# Redesigning a helical minibinder against a bacterial DUF5615 protein

The target was a bacterial DUF5615 domain-containing protein, and the starting design was a helical minibinder of 69 residues.

Target sequence: MKLLIDENISPIVTEHLRSLGYDVKSIRECCKGYDDEKVVEIALHEERTIITYDLDFGDLYRNFGVSSIILRLRTRNPAIAVKYLVSYLLIMKEHQIDMKGKLAVVTEGKIRTIG

Starting binder sequence: MSKLEILKTLFKIFKEAVERGDDENAIDILESVLEEFLEENEEDSEELRRLKREVREFIERFKRRRESQ

Computed backbone of the complex, before any changes:
Amino acid sequence: MKLLIDENISPIVTEHLRSLGYDVKSIRECCKGYDDEKVVEIALHEERTIITYDLDFGDLYRNFGVSSIILRLRTRNPAIAVKYLVSYLLIMKEHQIDMKGKLAVVTEGKIRTIG
Amino acid sequence: MSKLEILKTLFKIFKEAVERGDDENAIDILESVLEEFLEENEEDSEELRRLKREVREFIERFKRRRESQ
Repeated sequence: MKLLIDENISPIVTEHLRSLGYDVKSIRECCKGYDDEKVVEIALHEERTIITYDLDFGDLYRNFGVSSIILRLRTRNPAIAVKYLVSYLLIMKEHQIDMKGKLAVVTEGKIRTIG
Repeated sequence: MSKLEILKTLFKIFKEAVERGDDENAIDILESVLEEFLEENEEDSEELRRLKREVREFIERFKRRRESQ
């Protein structure tokens, strides 16, 4: 699974995902200041799943089919956020679920997948 | 996917990683992920409370074995 980390997500998350062997591209590293449409372009072109806190990616998913994981957590503490994200990715891998064309919403107690 | 299903799946993944002898850093990350889901909650079902207890006991035994080596 190839990932694209939105700019508002801490570098700690990127580091943890890479240490677990994920193919991660970070907007913060390559593309500071890009708006959401540019982020979607990169994701579609490189076939990456977007990871973001921004609920606007729900509309972008509906409009463009860009694979997305939206974190709807009560905190943005990166040490906590990475744990919920990793739990979702591990579950997807365990169940052999492909994110292509899917939107996931991850909360502390529930994961919802659309598509 | 409910908390119960999430915890069951993560516990399975953790146990298999320990049995395979995966890299210690990977196992530490999996343990920390698993521990995030163990906080007691008054709304937890009896089944979920029992599973949380089982997971905590497994982690405790794993840590004791590692420290005794």

All structures and changes in binding described here were computed, not measured.

The binder met the target mainly through its first two helices. On helix 1, I6, T9, L10 and I13 covered a largely nonpolar patch around target S87, L90 and I91, while K12 and E16 lay near target E94. On helix 2, I29 touched target L20, L30 touched L90, and V33, E36 and F37 lay along the stretch from target K83 to S87. Each variant was built on the best design so far, the current lead, and compared with it.

## E16R

Binder E16, on helix 1, sat close to the like charge of target E94. Replacing it with arginine raised predicted affinity. R16 formed a salt bridge with E94, and binder L10 gained contact with target I91. Turning a repulsion into an attraction probably explained the gain, and this variant became the current lead.

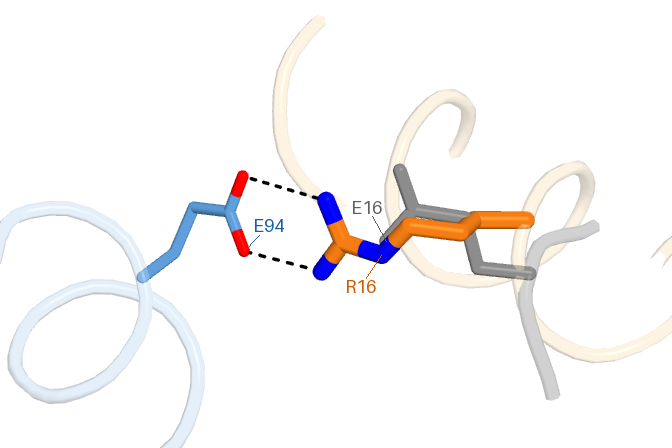
E16R beside target E94, with the old side chain in gray, the new one in orange and target residues in blue. The close-ups each come from a single predicted structure, whose polar contacts are dashed; the description keeps to bonds found in a majority of the models.

## R16Y

Tyrosine was tried in place of R16, the salt-bridge partner of target E94. Predicted affinity fell sharply. Y16 made no lasting contact with the target, and binder L10 and I13 lost touch with target I91 and E94, respectively. A neutral ring could not supply the charge pairing and may also have disturbed how helix 1 sat. The lead kept R16.

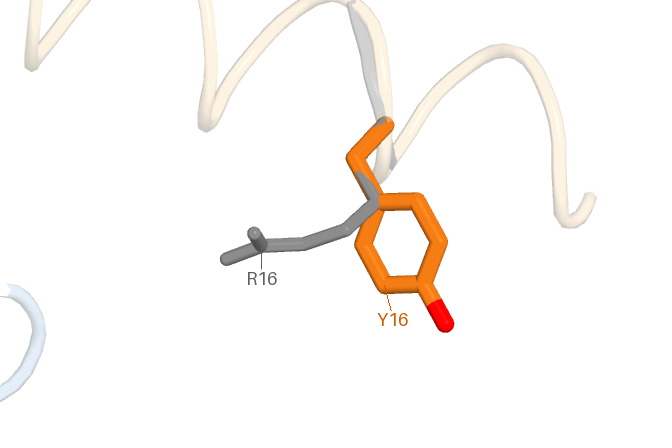
R16Y, with the old binder laid onto the new pose and no target residue near enough to draw.

## M1V + K12N

In the current lead, N-terminal M1 rested on target I91 and made a backbone hydrogen bond with I111, while K12 on helix 1 paired with target E94. Valine and asparagine at these positions brought a large fall in predicted affinity. V1 only grazed I111, N12 had no stable partner, and binder I6 also left I111. The shorter side chains may have lacked reach, but their effects could not be separated. Neither was kept.

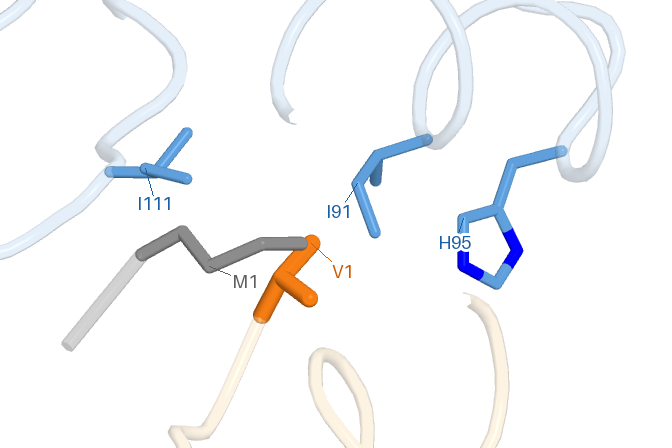
M1V with target I91, H95 and I111.

## M1I + I13V

This variant put isoleucine at M1, which touched target I91 and I111, and valine at I13, which lay against target L90 and E94. Predicted affinity dropped, so the lead stood. V13 retained its neighbors and I1 still reached I91, but the backbone bond to I111 was gone. Branching near the backbone at position 1, or reduced bulk at 13, could have loosened the fit.

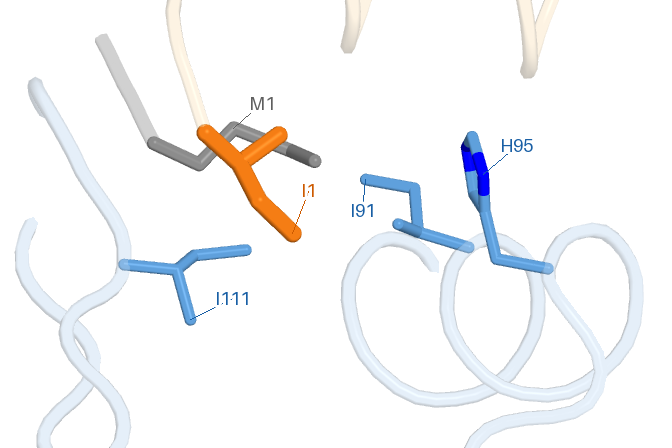
M1I with target I91, H95 and I111.

## E36H

E36, on helix 2, formed a salt bridge with target K83 and a hydrogen bond with Y84. With histidine there, predicted affinity fell. H36 still touched these residues and bonded to Y84, but the salt bridge disappeared, along with a hydrogen bond from binder S32 to K83. This suggested that K83 favored a negative partner, and E36 stayed.

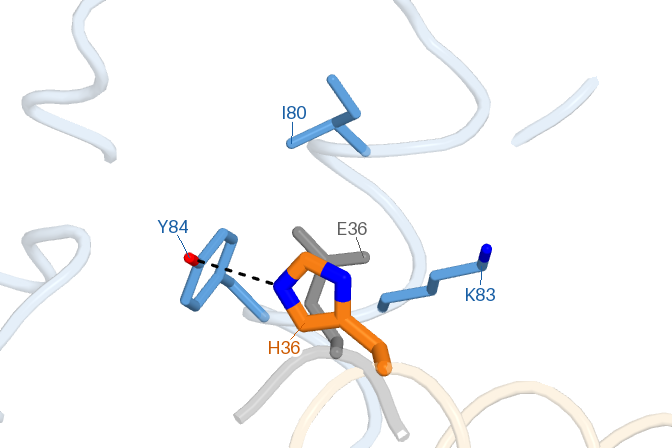
E36H with target I80, K83 and Y84.

## R16M

Methionine, similarly long and flexible but uncharged, replaced the R16 that paired with target E94. The result was lower predicted affinity, and the variant was dropped. M16 found no consistent contact, while the other contacts held. Arginine's advantage therefore seemed to come from its charged tip more than its length.

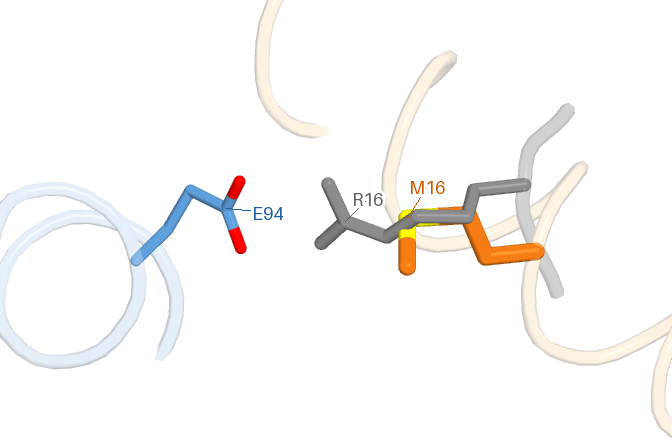
R16M with target E94.

## E36K + F37Y

Lysine replaced E36, the partner of target K83 and Y84, and tyrosine replaced F37, which lay against target Y84 and S87. Predicted affinity fell steeply. Y37 added a hydrogen bond to S87, but K36 made neither the salt bridge nor the bond to Y84, and contacts near the binder's N-terminus were lost. A positive charge beside K83 was a plausible cause, although tyrosine was never tested alone. Both replacements were discarded.

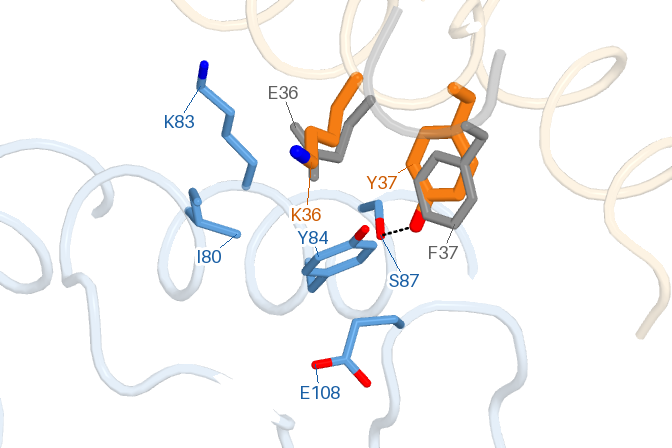
E36K + F37Y with target I80, K83, Y84, S87 and E108.

## A26L + I29P

On helix 2, A26 had no regular contact with the target, and I29 touched target L20. Changing them to leucine and proline raised predicted affinity. L26 reached target L90, and P29 settled against K83 and V86. Binder T9 and N25 gained hydrogen bonds to target H95 and H16, respectively, though some contacts near the N-terminus were lost.

Leucine offered more nonpolar surface, and proline, which tends to bend helices, may have reseated helix 2. Neither could be credited separately, and both entered the current lead.

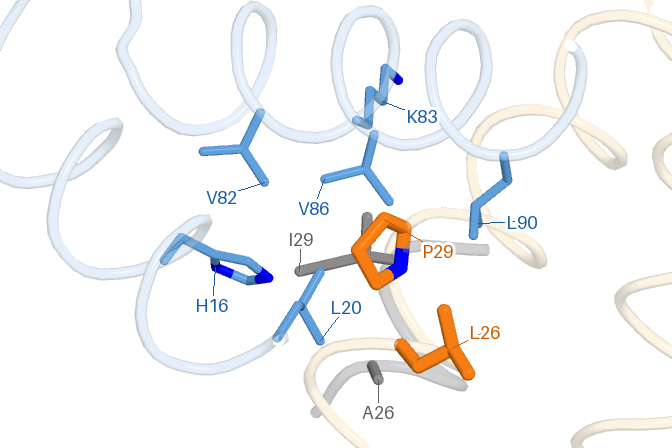
A26L + I29P with target H16, L20, V82, K83, V86 and L90, the old binder laid onto the new pose.

## I13E

Glutamate replaced I13, which lay against target L90 and E94. A large fall in predicted affinity followed, and the binder could no longer be placed reliably on the target. Putting a carboxylate against a leucine and beside another acid was probably costly on both counts. I13 was retained.

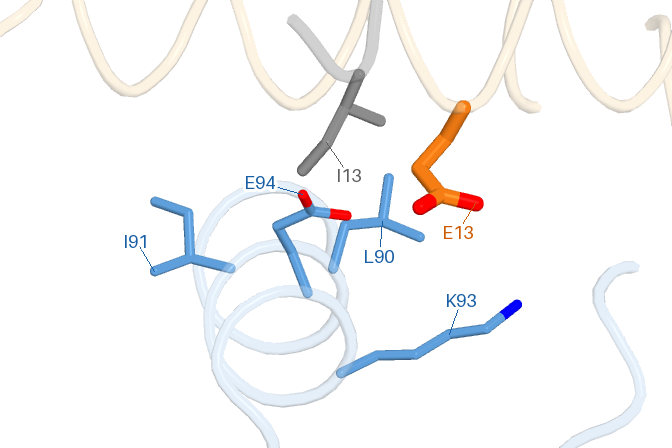
I13E with target L90, I91, K93 and E94.

## E36D

Aspartate, shorter by one methylene, replaced the E36 that bonded to target K83 and Y84. Predicted affinity rose. D36 preserved the salt bridge and hydrogen bond, while binder M1 regained its backbone bond to target I111 and binder I13 reached I91. The local contacts did not explain the gain, though the shorter acid may have let the whole binder sit better. This variant became the current lead.

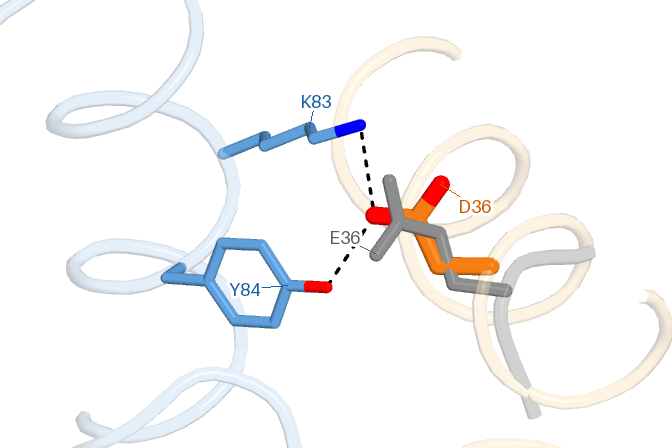
E36D with target K83 and Y84.

## K12Y + N25L

Tyrosine replaced K12, which paired with target E94, and leucine replaced N25 on helix 2, which touched target H16 and hydrogen-bonded to S19. Predicted affinity stayed about level, and the lead was unchanged. Y12 lay against E94 without a salt bridge, while L25 kept the packing and backbone bond to target H16 but lost the bond to S19. The charge at 12 appeared dispensable here, perhaps because R16 remained available to E94.

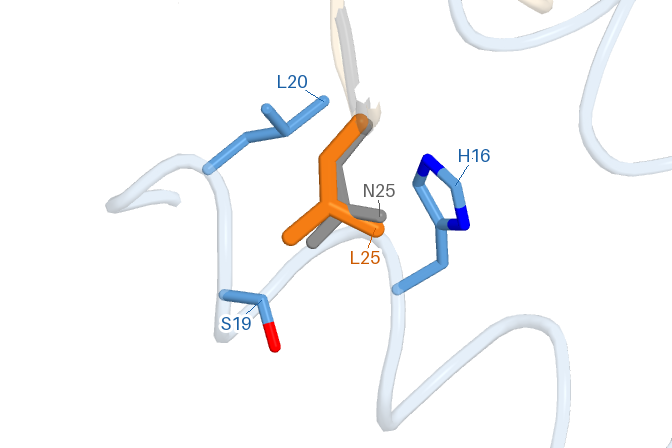
N25L with target H16, S19 and L20.

## L10E + S32R

L10, on helix 1, covered target S87 and I91, and S32, on helix 2, hydrogen-bonded to target K83. Introducing glutamate and arginine, respectively, lowered predicted affinity greatly and left no dependable model of the complex. Burying an acid against I91 or crowding K83 with another positive charge could each have been responsible. Neither replacement was carried forward.

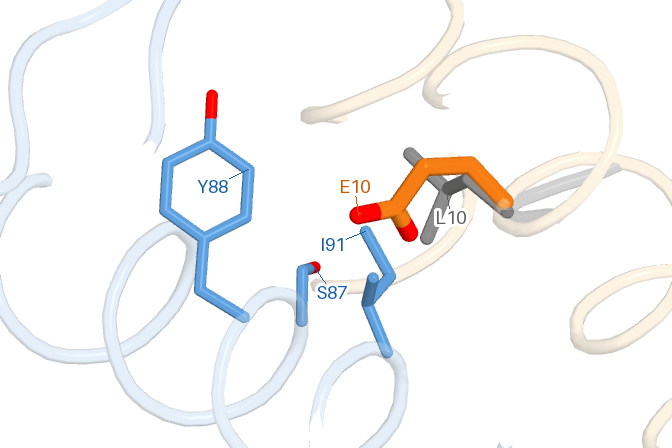
L10E with target S87, Y88 and I91, the variant laid onto the earlier design's pose.

## N25L

Leucine was next tried alone at N25, the neighbor of target H16 and S19. Predicted affinity hardly moved. L25 again kept the contacts with target H16 and gave up the bond to S19, which suggested that this bond added little. The lead kept N25.

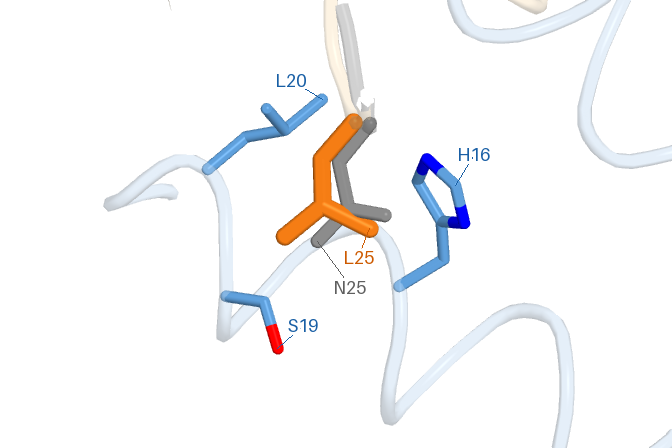
N25L with target H16, S19 and L20.

## I6L

I6, on helix 1, rested on target K110 and I111. Its isomer leucine left predicted affinity essentially unchanged and was not adopted. L6 additionally touched target I91 and G109, so a wider set of contacts brought no evident benefit. Either aliphatic shape seemed to suit this site.

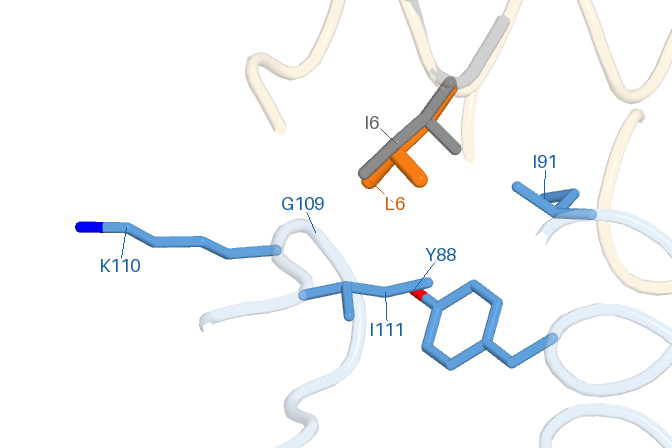
I6L with target Y88, I91, G109, K110 and I111.

## P29K + L30N

Lysine replaced P29, which sat against target K83 and V86, and asparagine replaced L30, which covered target S87 and L90. Predicted affinity plunged, and the binder's placement became uncertain. The pair probably spoiled nonpolar packing while bringing a like charge toward K83, though the share of each was unknown. The lead stood.

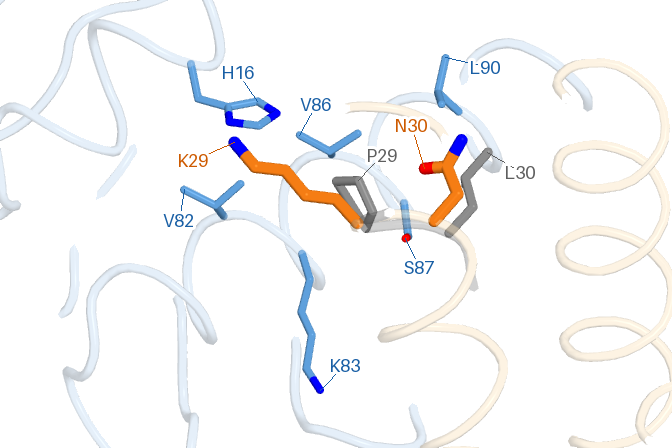
P29K + L30N with target H16, V82, K83, V86, S87 and L90, the variant laid onto the earlier design's pose.

## P29T + V33S

Threonine replaced P29, beside target K83 and V86, and serine replaced V33, which lay on target K83, Y84 and S87. Predicted affinity declined, and the pair was set aside. T29 still touched V86 and hydrogen-bonded to target H16, and S33 bonded to S87. However, position 33 lost its packing, and binder N25 and L30 lost contacts too. The new hydrogen bonds apparently did not repay those losses.

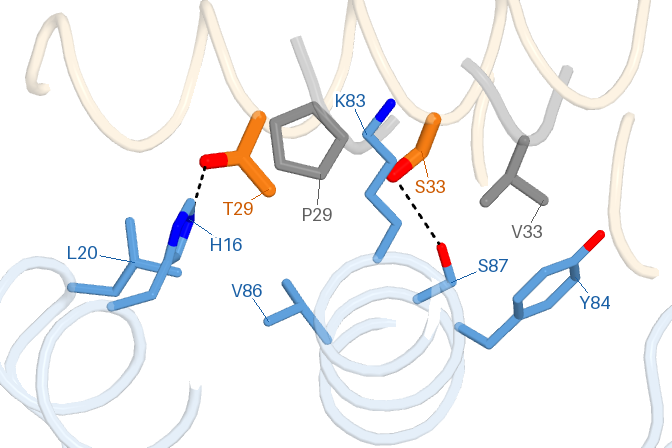
P29T + V33S with target H16, L20, K83, Y84, V86 and S87.

## P29D + V33N

The same positions, facing the target helix from K83 to S87, received aspartate and asparagine. This time predicted affinity fell heavily. D29 hydrogen-bonded to target H16 but left V86, N33 bonded to S87 and the K83 backbone, and binder L30 again lost S87. Polar groups must shed water to enter an interface, and that cost probably outweighed their new bonds. The lead kept P29 and V33.

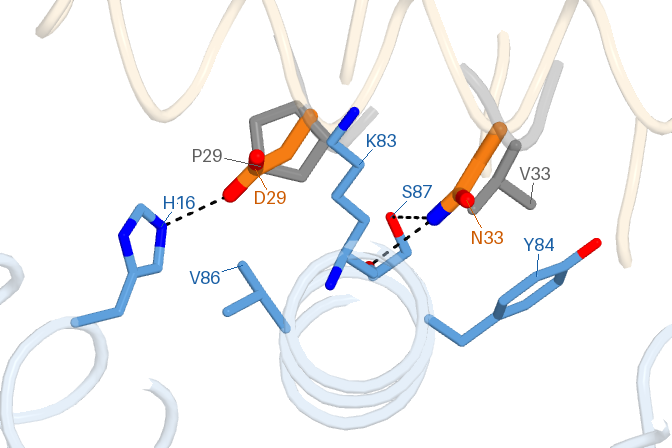
P29D + V33N with target H16, K83, Y84, V86 and S87.

## F58A

F58, on helix 3, had no persistent contact with the target. Trimming it to alanine made no appreciable difference to predicted affinity. A58 was likewise out of contact, which probably explained the result but did not establish that the binder's fold would remain as stable. F58 was retained.

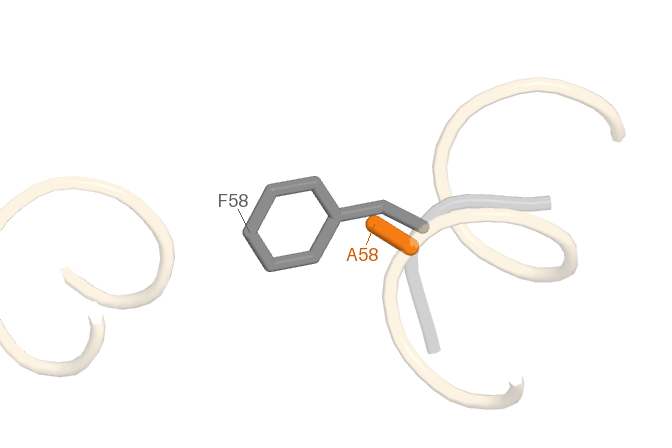
F58A, with no target residue close enough to appear.

## V33L

Leucine replaced V33, which lay on target K83, Y84 and S87. Predicted affinity dropped markedly. L33 kept K83 and Y84 but lost S87, and binder M1, I6 and I13 each lost some packing. The larger side chain may have wedged the binder away, suggesting that size mattered here as well as nonpolar character. The lead kept valine.

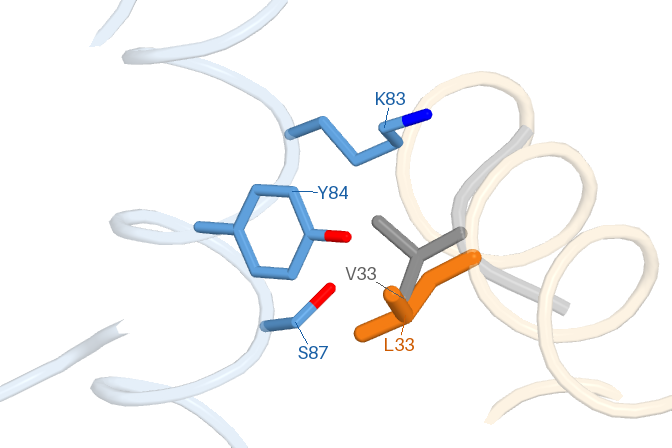
V33L with target K83, Y84 and S87.

## The final design

The best design combined E16R + A26L + I29P + E36D. Its predicted affinity was far above that of the start, and its interface was modelled with confidence.

Final binder sequence: MSKLEILKTLFKIFKRAVERGDDENLIDPLESVLEDFLEENEEDSEELRRLKREVREFIERFKRRRESQ

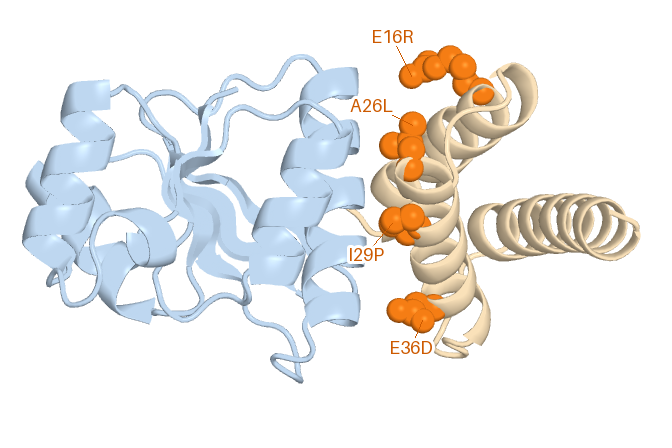
The final complex, with the target in pale blue, the binder in pale orange and side chains that differ from the start as orange spheres.

## What the predictions favor

The predictions favored a nonpolar center over target V86, S87, L90 and I91, supplied by binder L10, I13, L26, P29, L30 and V33. Evidence from single replacements supported isoleucine over an acid at 13 and compact valine over leucine at 33. L26 and P29 helped as a pair. Variants with polar or charged residues at 10, 29, 30 or 33 lost predicted affinity, even when they added hydrogen bonds, although all were double replacements.

Around that center, the predictions favored complementary charges: arginine at binder position 16 for target E94, and an acid at 36, preferably aspartate, for target K83 and Y84. Neutral or like-charged residues at these positions were best avoided. At the N-terminus, M1 lay against target I91 and I111, and paired replacements that removed it fared worse. Positions 6, 12, 25 and 58 tolerated some change, but none of the replacements tried there raised predicted affinity.